Engineer: The nanobody covers a mostly helical surface on an orphan protein from Shewanella, where leucines and tyrosines lie among glutamates.

The target sequence is MLMTPEFATQITRKLMPDEELIAAVLNRPRGIFTCNILSLAEFHYFIQGTRQSLPSVNFSLLEQWLRETIGDRFLADQIAEIEAQDVCFIDKCKLTIPVVESRLLEAYSILELEKQD

The starting nanobody is QVQLVESGGGLVQAGGSLRLSCAASGSISRNNAMGWYRQAPGKQRELVATITYLGTTNYADSVKGRFTISRDNAKNTVYLQMNSLKPEDTAVYYCRHFEFLKYGADFYWGQGTQVTVSS

A model of the two together, with the target as the first chain:
């Protein structure tokens, strides 16, 4: 399905501070640090983790944030399906990364084509 | 900055095959995607296929089953294998490179390579 430029703008926008997704980073050996996520791109960056840190997010809150705040019901439904799987948290993150990445790429592709026209 | 060089275009008979290549150079991270777009005379540029660094692919409906996108991350090169070519596939094919950033993305285009499919 073709995403409209208006929808692509909506799902890639920078959010206001009261629209944040609150998540955490588990940082060996020092503990847990809260993260405020203000866009889908920031979430994509966050969920990949680093060599020293493991991302932590409540998948029910993530699904709700995608559905109600980002406003992408298709992506929220995909996250709901991942959440329902009987796999560990790390595997849910691995399944989530390509889904979010593909959605961002779709949106960015549409916005870049509109700029050239 | 990223520079893109396409190659592999040309003239081919309907039903034939071509393989396009696009080499990326410059400041390239592991958080990127590459793809192919095409523009036929008098038409808007359209997506053909994309592939992420991790290998996730996406195809336009018009090329599914006929075209295959792949990449060699060591060479920062993306390929498009085009089989069962039709006259409707005639276009200038453009390589596209996306660098995913925390707050957006950077985008780069190649200069294009002509593909002409004769009936």
């Amino acid at each position: 399905m073709l995403m409209t430029p208006e929808f692509a703008t909506q799902i890639t926008r920078k959010l206001m501070p009261d629209e944040e997704l609150i998540a955490a980073v588990l940082n060996r050996p020092r503990g847990i640090f809260t993260c405020n996520i203000l866009s889908l791109a920031e979430f994509h960056y966050f969920i990949q983790g680093t060599r020293q840190s493991l991302p932590s997010v409540n998948f029910s809150l993530l699904e709700q944030w995608l559905r109600e705040t980002i406003g992408d019901r298709f992506l929220a439904d995909q996250i709901a399906e991942i959440e329902a799987q009987d796999v560990c948290f790390i595997d849910k993150c691995k399944l989530t990364i390509p889904v979010v990445e593909s959605r961002l790429l779709e949106a960015y592709s549409i916005l870049e084509l509109e700029k050239q026209d | 900055q990223v520079q893109l060089v396409e190659s592999g275009g040309g003239l081919v008979q309907a039903g034939g095959s071509l393989r396009l290549s696009c080499a990326a150079s410059g400041s390239i991270s592991r958080n990127n995607a590459m793809g192919w777009y095409r523009q036929a005379p008098g038409k808007q540029r359209e997506l053909v296929a994309t592939i992420t660094y991790l290998g996730t692919t996406n195809y336009a409906d018009s090329v599914k089953g006929r075209f295959t996108i792949s990449r060699d991350n060591a060479k920062n090169t993306v390929y498009l294998q085009m089989n069962s070519l039709k006259p409707e596939d005639t276009a200038v094919y453009y390589c596209r490179h996306f660098e995913f950033l925390k707050y957006g993305a950077d985008f780069y285009w190649g200069q294009g390579t002509q593909v002409t499919v004769s009936s």

Analyst: None of these binders has been made or assayed, so every structure and effect on binding is a prediction. Numbering runs sequentially along each chain, with no antibody scheme. Each mutant is compared with the template, the best design so far.

Engineer: What does changing the binder's lysine 102 to arginine do?

Analyst: The modelled interface is essentially unchanged, so the template stays. Both of these CDR3 side chains lie against the target's Glu42 and Tyr45, and both versions make a backbone-to-backbone hydrogen bond with Glu42. Arginine adds a salt bridge to that glutamate, to no evident benefit.

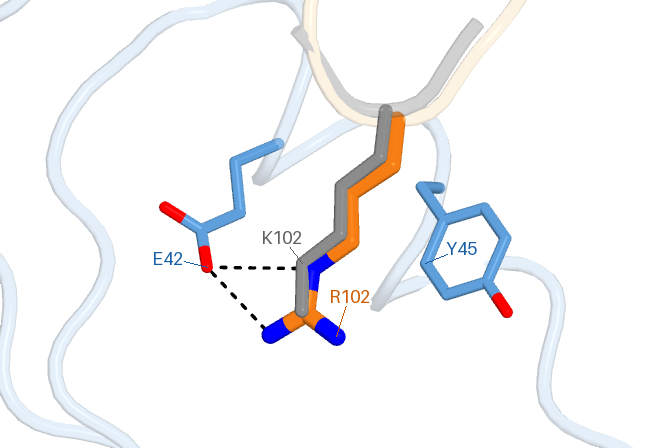
Lysine 102 to arginine beside the target's Glu42 and Tyr45, with the old side chain gray, the new one orange and target residues blue. These views use one predicted model apiece and draw its polar contacts as dashes; the text follows the consensus of the predictions, so the two can differ.

Engineer: And phenylalanine 98 to aspartate, also in CDR3?

Analyst: The modelled interface deteriorates sharply. Phe98 rests on the target's Leu105 and Ser109, whereas aspartate reaches only Leu105, and the binder's Arg96 loses its salt bridge to Glu112. A negative charge is probably costly against a leucine on this acidic surface.

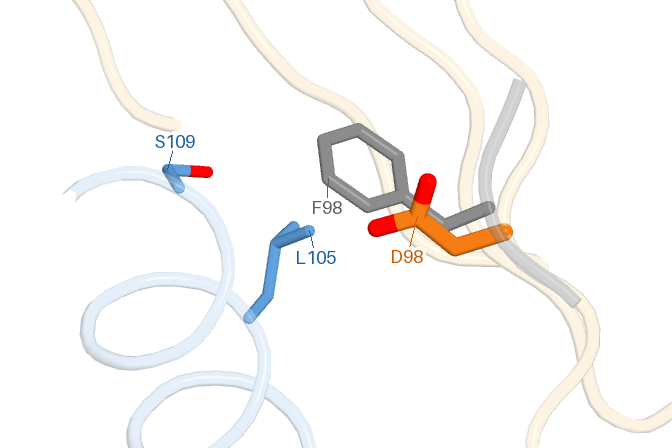
Phenylalanine 98 to aspartate, with the target's Leu105 and Ser109.

Engineer: Suppose leucine 54 to arginine is combined with lysine 102 to arginine?

Analyst: That improves the modelled interface, and both mutations enter the template. Leu54, in CDR2, has no lasting contact with the target. Arg54 lies along Ile97, hydrogen-bonds to Gln48 and forms a salt bridge with Glu101. Arg102 again pairs with Glu42, but since it makes no difference alone, the gain likely comes from position 54.

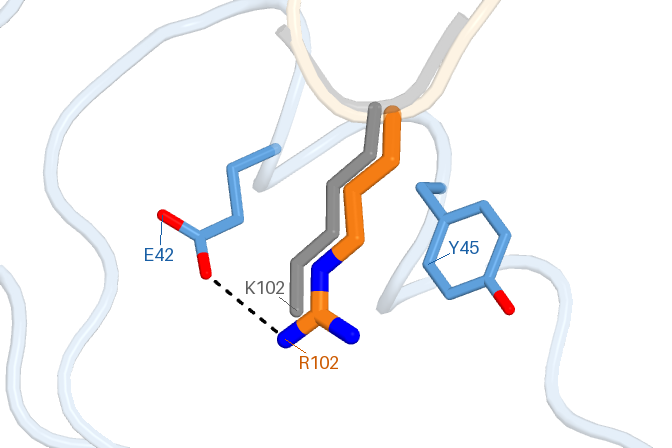
Lysine 102 to arginine, with the target's Glu42 and Tyr45.

Engineer: How does phenylalanine 107 to valine fare?

Analyst: The modelled interface improves, and this mutant becomes the template. In CDR3, Phe107 touches the target's Tyr108 and Glu112, while valine keeps only Glu112. In the binder's framework, Tyr37 gains a hydrogen bond to the backbone of Ser109, and Leu47 settles against that serine. The smaller side chain may let the nanobody sit closer to the helix.

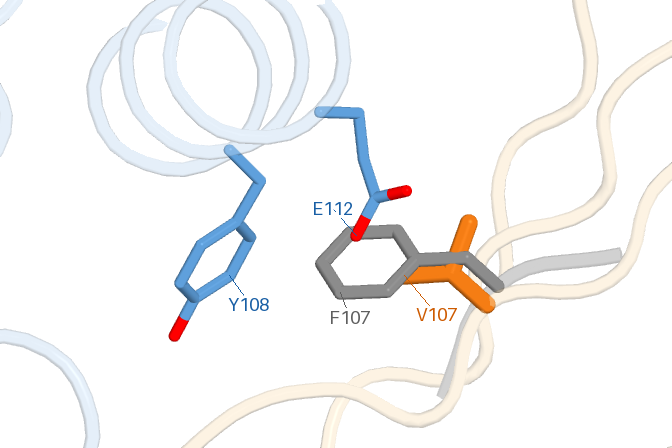
Phenylalanine 107 to valine, near the target's Tyr108 and Glu112.

Engineer: What about phenylalanine 100 to histidine with glycine 104 to lysine?

Analyst: The deterioration in the modelled interface is severe, and the mutant cannot be placed reliably on the target. In the template's CDR3, Phe100 nestles among the target's His44, Glu101, Leu105 and Tyr108, and the backbone of Gly104 hydrogen-bonds to Tyr108. Histidine is more polar and lysine could crowd or stiffen the loop, so either might be responsible.

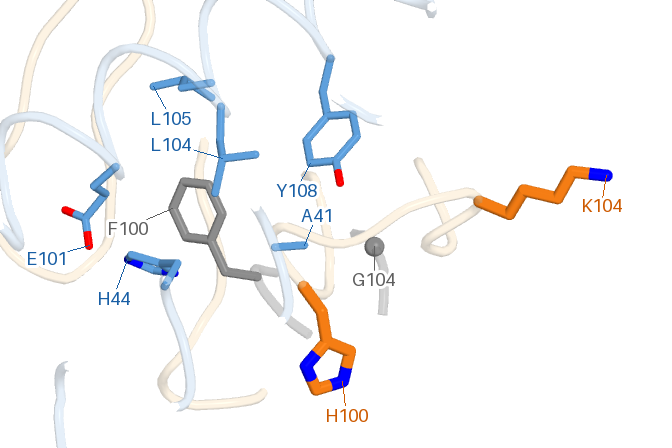
Phenylalanine 100 to histidine and glycine 104 to lysine, with target residues including His44, Glu101, Leu105 and Tyr108.

Engineer: Take arginine 54 to tyrosine.

Analyst: Here the modelled interface deteriorates markedly. The ring lies against the target's Ile97, Pro98 and Glu101, but the salt bridge to Glu101 and the hydrogen bond to Gln48 are gone. Packing apparently cannot replace those polar interactions.

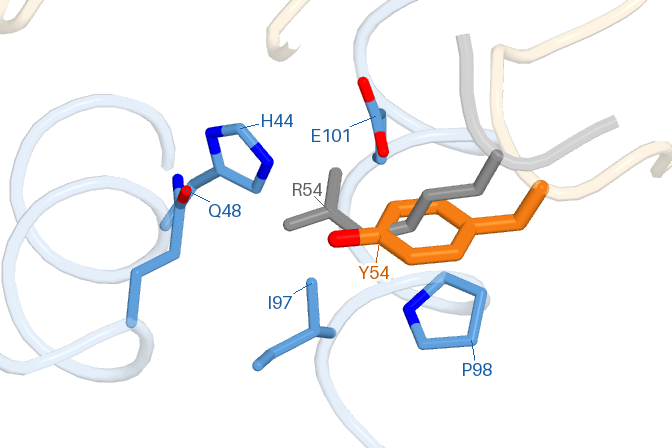
Arginine 54 to tyrosine, among the target's Gln48, Ile97, Pro98 and Glu101.

Engineer: Does arginine 102 to histidine make a difference?

Analyst: The modelled interface holds steady, and the template keeps arginine. Histidine gives up the salt bridge and packing with the target's Glu42, yet retains the backbone hydrogen bond and the contact with Tyr45. Those shared features seem to matter more than charge.

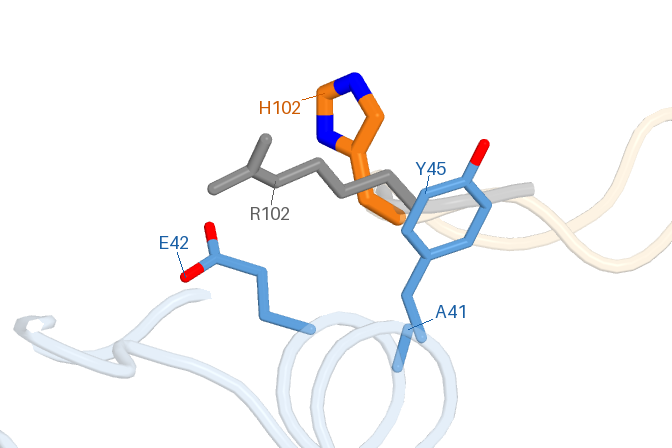
Arginine 102 to histidine, beside the target's Ala41, Glu42 and Tyr45.

Engineer: And phenylalanine 100 to tryptophan?

Analyst: It makes the modelled interface deteriorate badly. Tryptophan gains hydrogen bonds to the target's His44 and, through the backbone, Tyr45, and it touches Leu104 in place of Leu105. The binder's Asn31 and Thr52 add hydrogen bonds too, but Tyr37 and Leu47 lose their new contacts with Ser109. The larger ring may shift the fit in a way that extra bonds cannot repay.

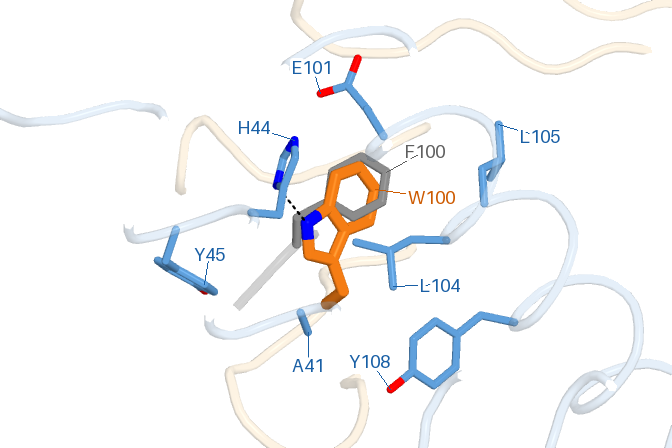
Phenylalanine 100 to tryptophan, with target residues including His44, Tyr45, Leu104 and Leu105.

Engineer: What happens with arginine 102 to lysine, the starting residue?

Analyst: There is no appreciable change in the modelled interface, so Arg102 stays. Lysine makes the same contacts with the target's Glu42 and Tyr45, this time including the salt bridge. That supports crediting Arg54 for the earlier paired gain.

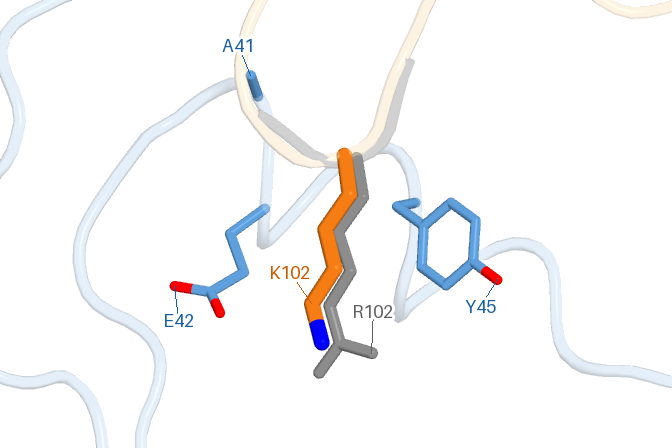
Arginine 102 to lysine, beside the target's Ala41, Glu42 and Tyr45.

Engineer: How about threonine 56 to tyrosine, in CDR2?

Analyst: The modelled interface deteriorates. Threonine only grazes the target's Pro98 and Ser102, while tyrosine rests properly on Pro98. The binder's Arg45 and Trp109 also gain contacts, with Gln116 and Glu112 respectively, so the contacts leave the decline unexplained.

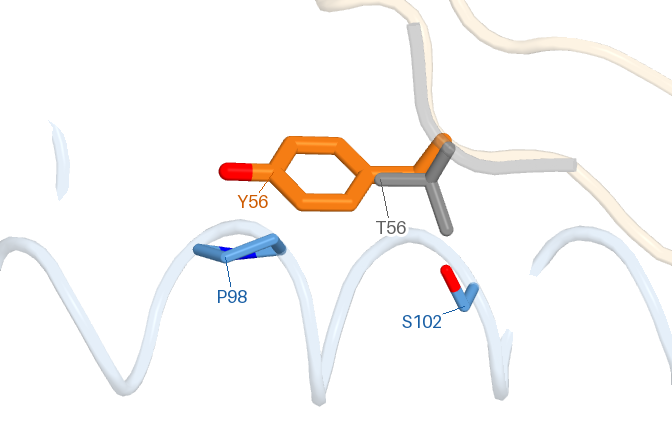
Threonine 56 to tyrosine, near the target's Pro98 and Ser102.

Engineer: What comes of phenylalanine 100 to threonine plus valine 107 to threonine?

Analyst: A large deterioration of the modelled interface. Thr100 has no stable hold on the target, and Thr107 just brushes Glu112. The nanobody shifts, and despite new hydrogen bonds elsewhere, Arg102 loses both bonds to Glu42 and Gly104 its bond to Tyr108. Removing the ring is a plausible cause, but the two mutations cannot be separated.

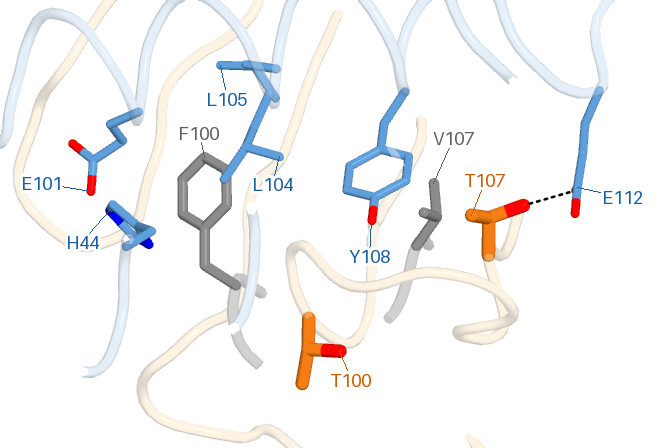
Phenylalanine 100 to threonine and valine 107 to threonine, with target residues including His44, Leu105, Tyr108 and Glu112.

Engineer: And arginine 54 to methionine alongside arginine 96 to histidine?

Analyst: With this pair the modelled interface deteriorates steeply. Met54 hardly reaches the target's Ile97 and Glu101 and drops the hydrogen bond to Gln48. His96, in CDR3, leaves Glu112 and merely skims Ser109. Each mutation removes a salt bridge, and the binder's Tyr37, Leu47 and Gly104 lose contacts too, so neither can be singled out.

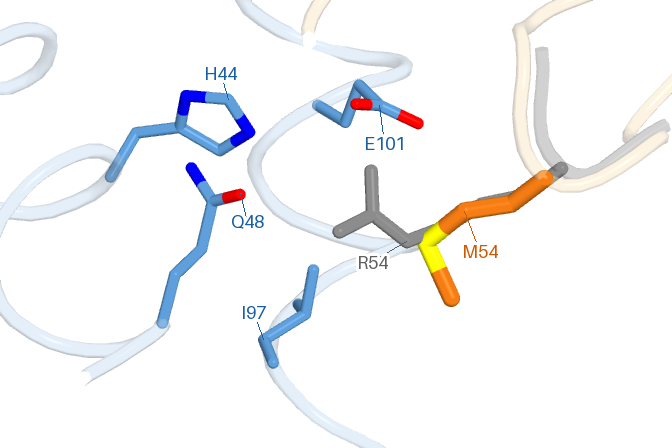
Arginine 54 to methionine, among the target's His44, Gln48, Ile97 and Glu101.

Engineer: What does phenylalanine 100 to leucine give?

Analyst: The modelled interface deteriorates, though less than with tryptophan. Leucine keeps the target's Leu105 and Tyr108 and adds a backbone hydrogen bond to Tyr45, but no longer touches His44 or Glu101. The binder's Asn31 gains contacts while its framework loses some. A nonpolar side chain alone seems insufficient, and phenylalanine's size and flat shape probably count.

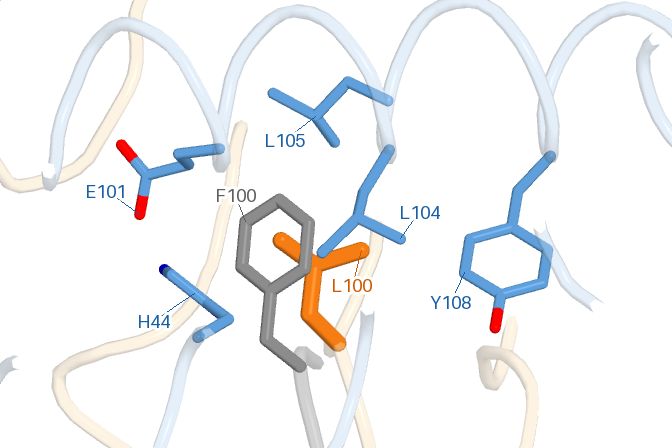
Phenylalanine 100 to leucine, among the target's His44, Glu101, Leu104, Leu105 and Tyr108.

Engineer: How does threonine 50 to alanine turn out?

Analyst: This mutant's modelled interface deteriorates. Thr50, in CDR2, sits against the target's Leu105, which alanine scarcely reaches. The binder's Tyr37 and Leu47 also lose their added contacts with Ser109. Trimming the side chain may leave a gap beside the leucine.

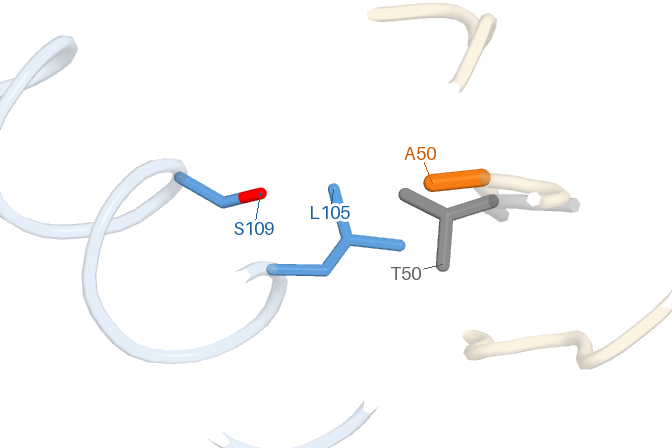
Threonine 50 to alanine, with the target's Leu105 and Ser109.

Engineer: And phenylalanine 98 to asparagine?

Analyst: The modelled interface is about level, so the template stands. Phe98 here touches the target's Leu105, Tyr108 and Ser109, and asparagine keeps only Leu105. The binder's Tyr103 and Trp109 gain contacts as Tyr37 and Leu47 lose theirs. The ring appears dispensable, suggesting that aspartate's trouble is its charge, although that mutant has an earlier template.

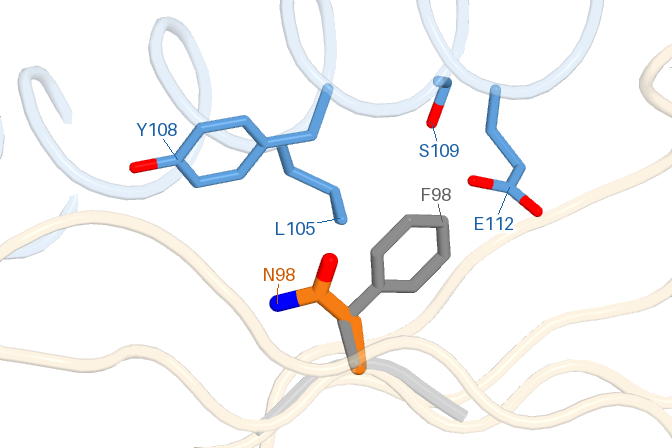
Phenylalanine 98 to asparagine, near the target's Leu105, Tyr108, Ser109 and Glu112.

Engineer: What about arginine 54 to lysine with phenylalanine 100 to isoleucine?

Analyst: The modelled interface deteriorates drastically, and no trustworthy binding position emerges. Lysine keeps the charge but may not span the target's Gln48 and Glu101 as arginine does, and isoleucine replaces the flat ring with a branched chain. There are no dependable contacts to show which matters more.

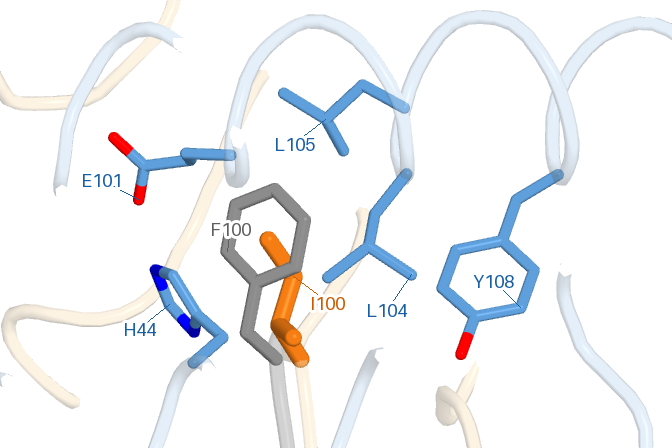
Phenylalanine 100 to isoleucine, among the target's His44, Glu101, Leu104, Leu105 and Tyr108.

Engineer: And phenylalanine 98 to leucine?

Analyst: The modelled interface improves, making this mutant the template. Leucine keeps the target's Leu105 and Tyr108 and releases Ser109. The binder's Tyr37 loses its bond to the Ser109 backbone, Leu47 leaves that serine, and Thr50 leaves Leu105. A compact nonpolar side chain may fit more comfortably, but the contacts alone do not explain the gain. They do suggest caution in blaming earlier declines on those same losses.

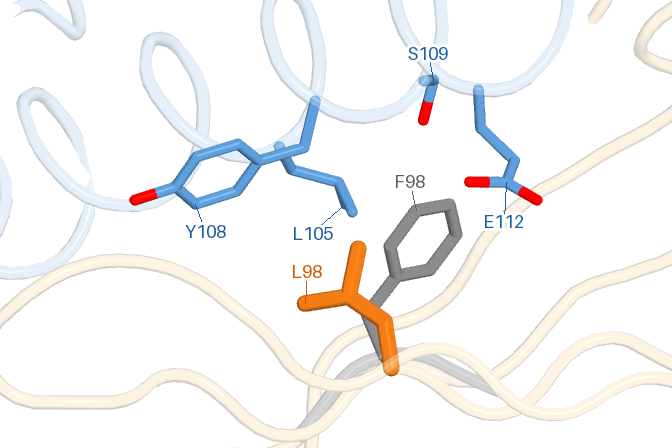
Leucine replacing phenylalanine 98, near the target's Leu105, Tyr108, Ser109 and Glu112.

Engineer: Which design comes out best overall?

Analyst: That last mutant, carrying leucine 54 to arginine, phenylalanine 98 to leucine, lysine 102 to arginine and phenylalanine 107 to valine. Its modelled interface improves greatly on the starting one and is predicted with confidence.

Its sequence is QVQLVESGGGLVQAGGSLRLSCAASGSISRNNAMGWYRQAPGKQRELVATITYRGTTNYADSVKGRFTISRDNAKNTVYLQMNSLKPEDTAVYYCRHLEFLRYGADVYWGQGTQVTVSS

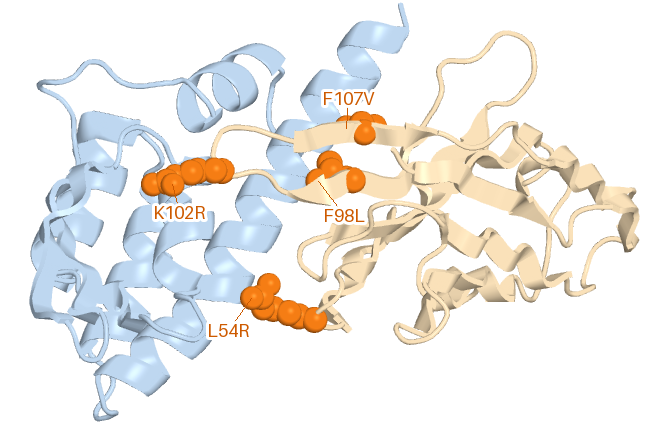
The whole final complex, with the target pale blue, the binder pale orange and side chains that differ from the start as orange spheres.

Engineer: So what does this target want from a binder?

Analyst: The predictions favor nonpolar packing around the target's Leu105 and Tyr108, flanked by polar contacts. At binder position 100 they favor phenylalanine, since every mutant replacing it does worse. At 54 they favor arginine, reaching the target's Gln48 and Glu101. Leucine at 98 and valine at 107 both do better than phenylalanine. Position 102 accepts lysine, arginine or histidine, each keeping the backbone bond to the target's Glu42. The binder's Arg96 and Gly104 are sensible to retain, though they are only changed in pairs.

The predictions disfavor aspartate at 98, alanine at 50, tyrosine at 54 or 56, and either tryptophan or leucine at 100. On this surface they favor side chains of the right size and charge over simply adding contacts.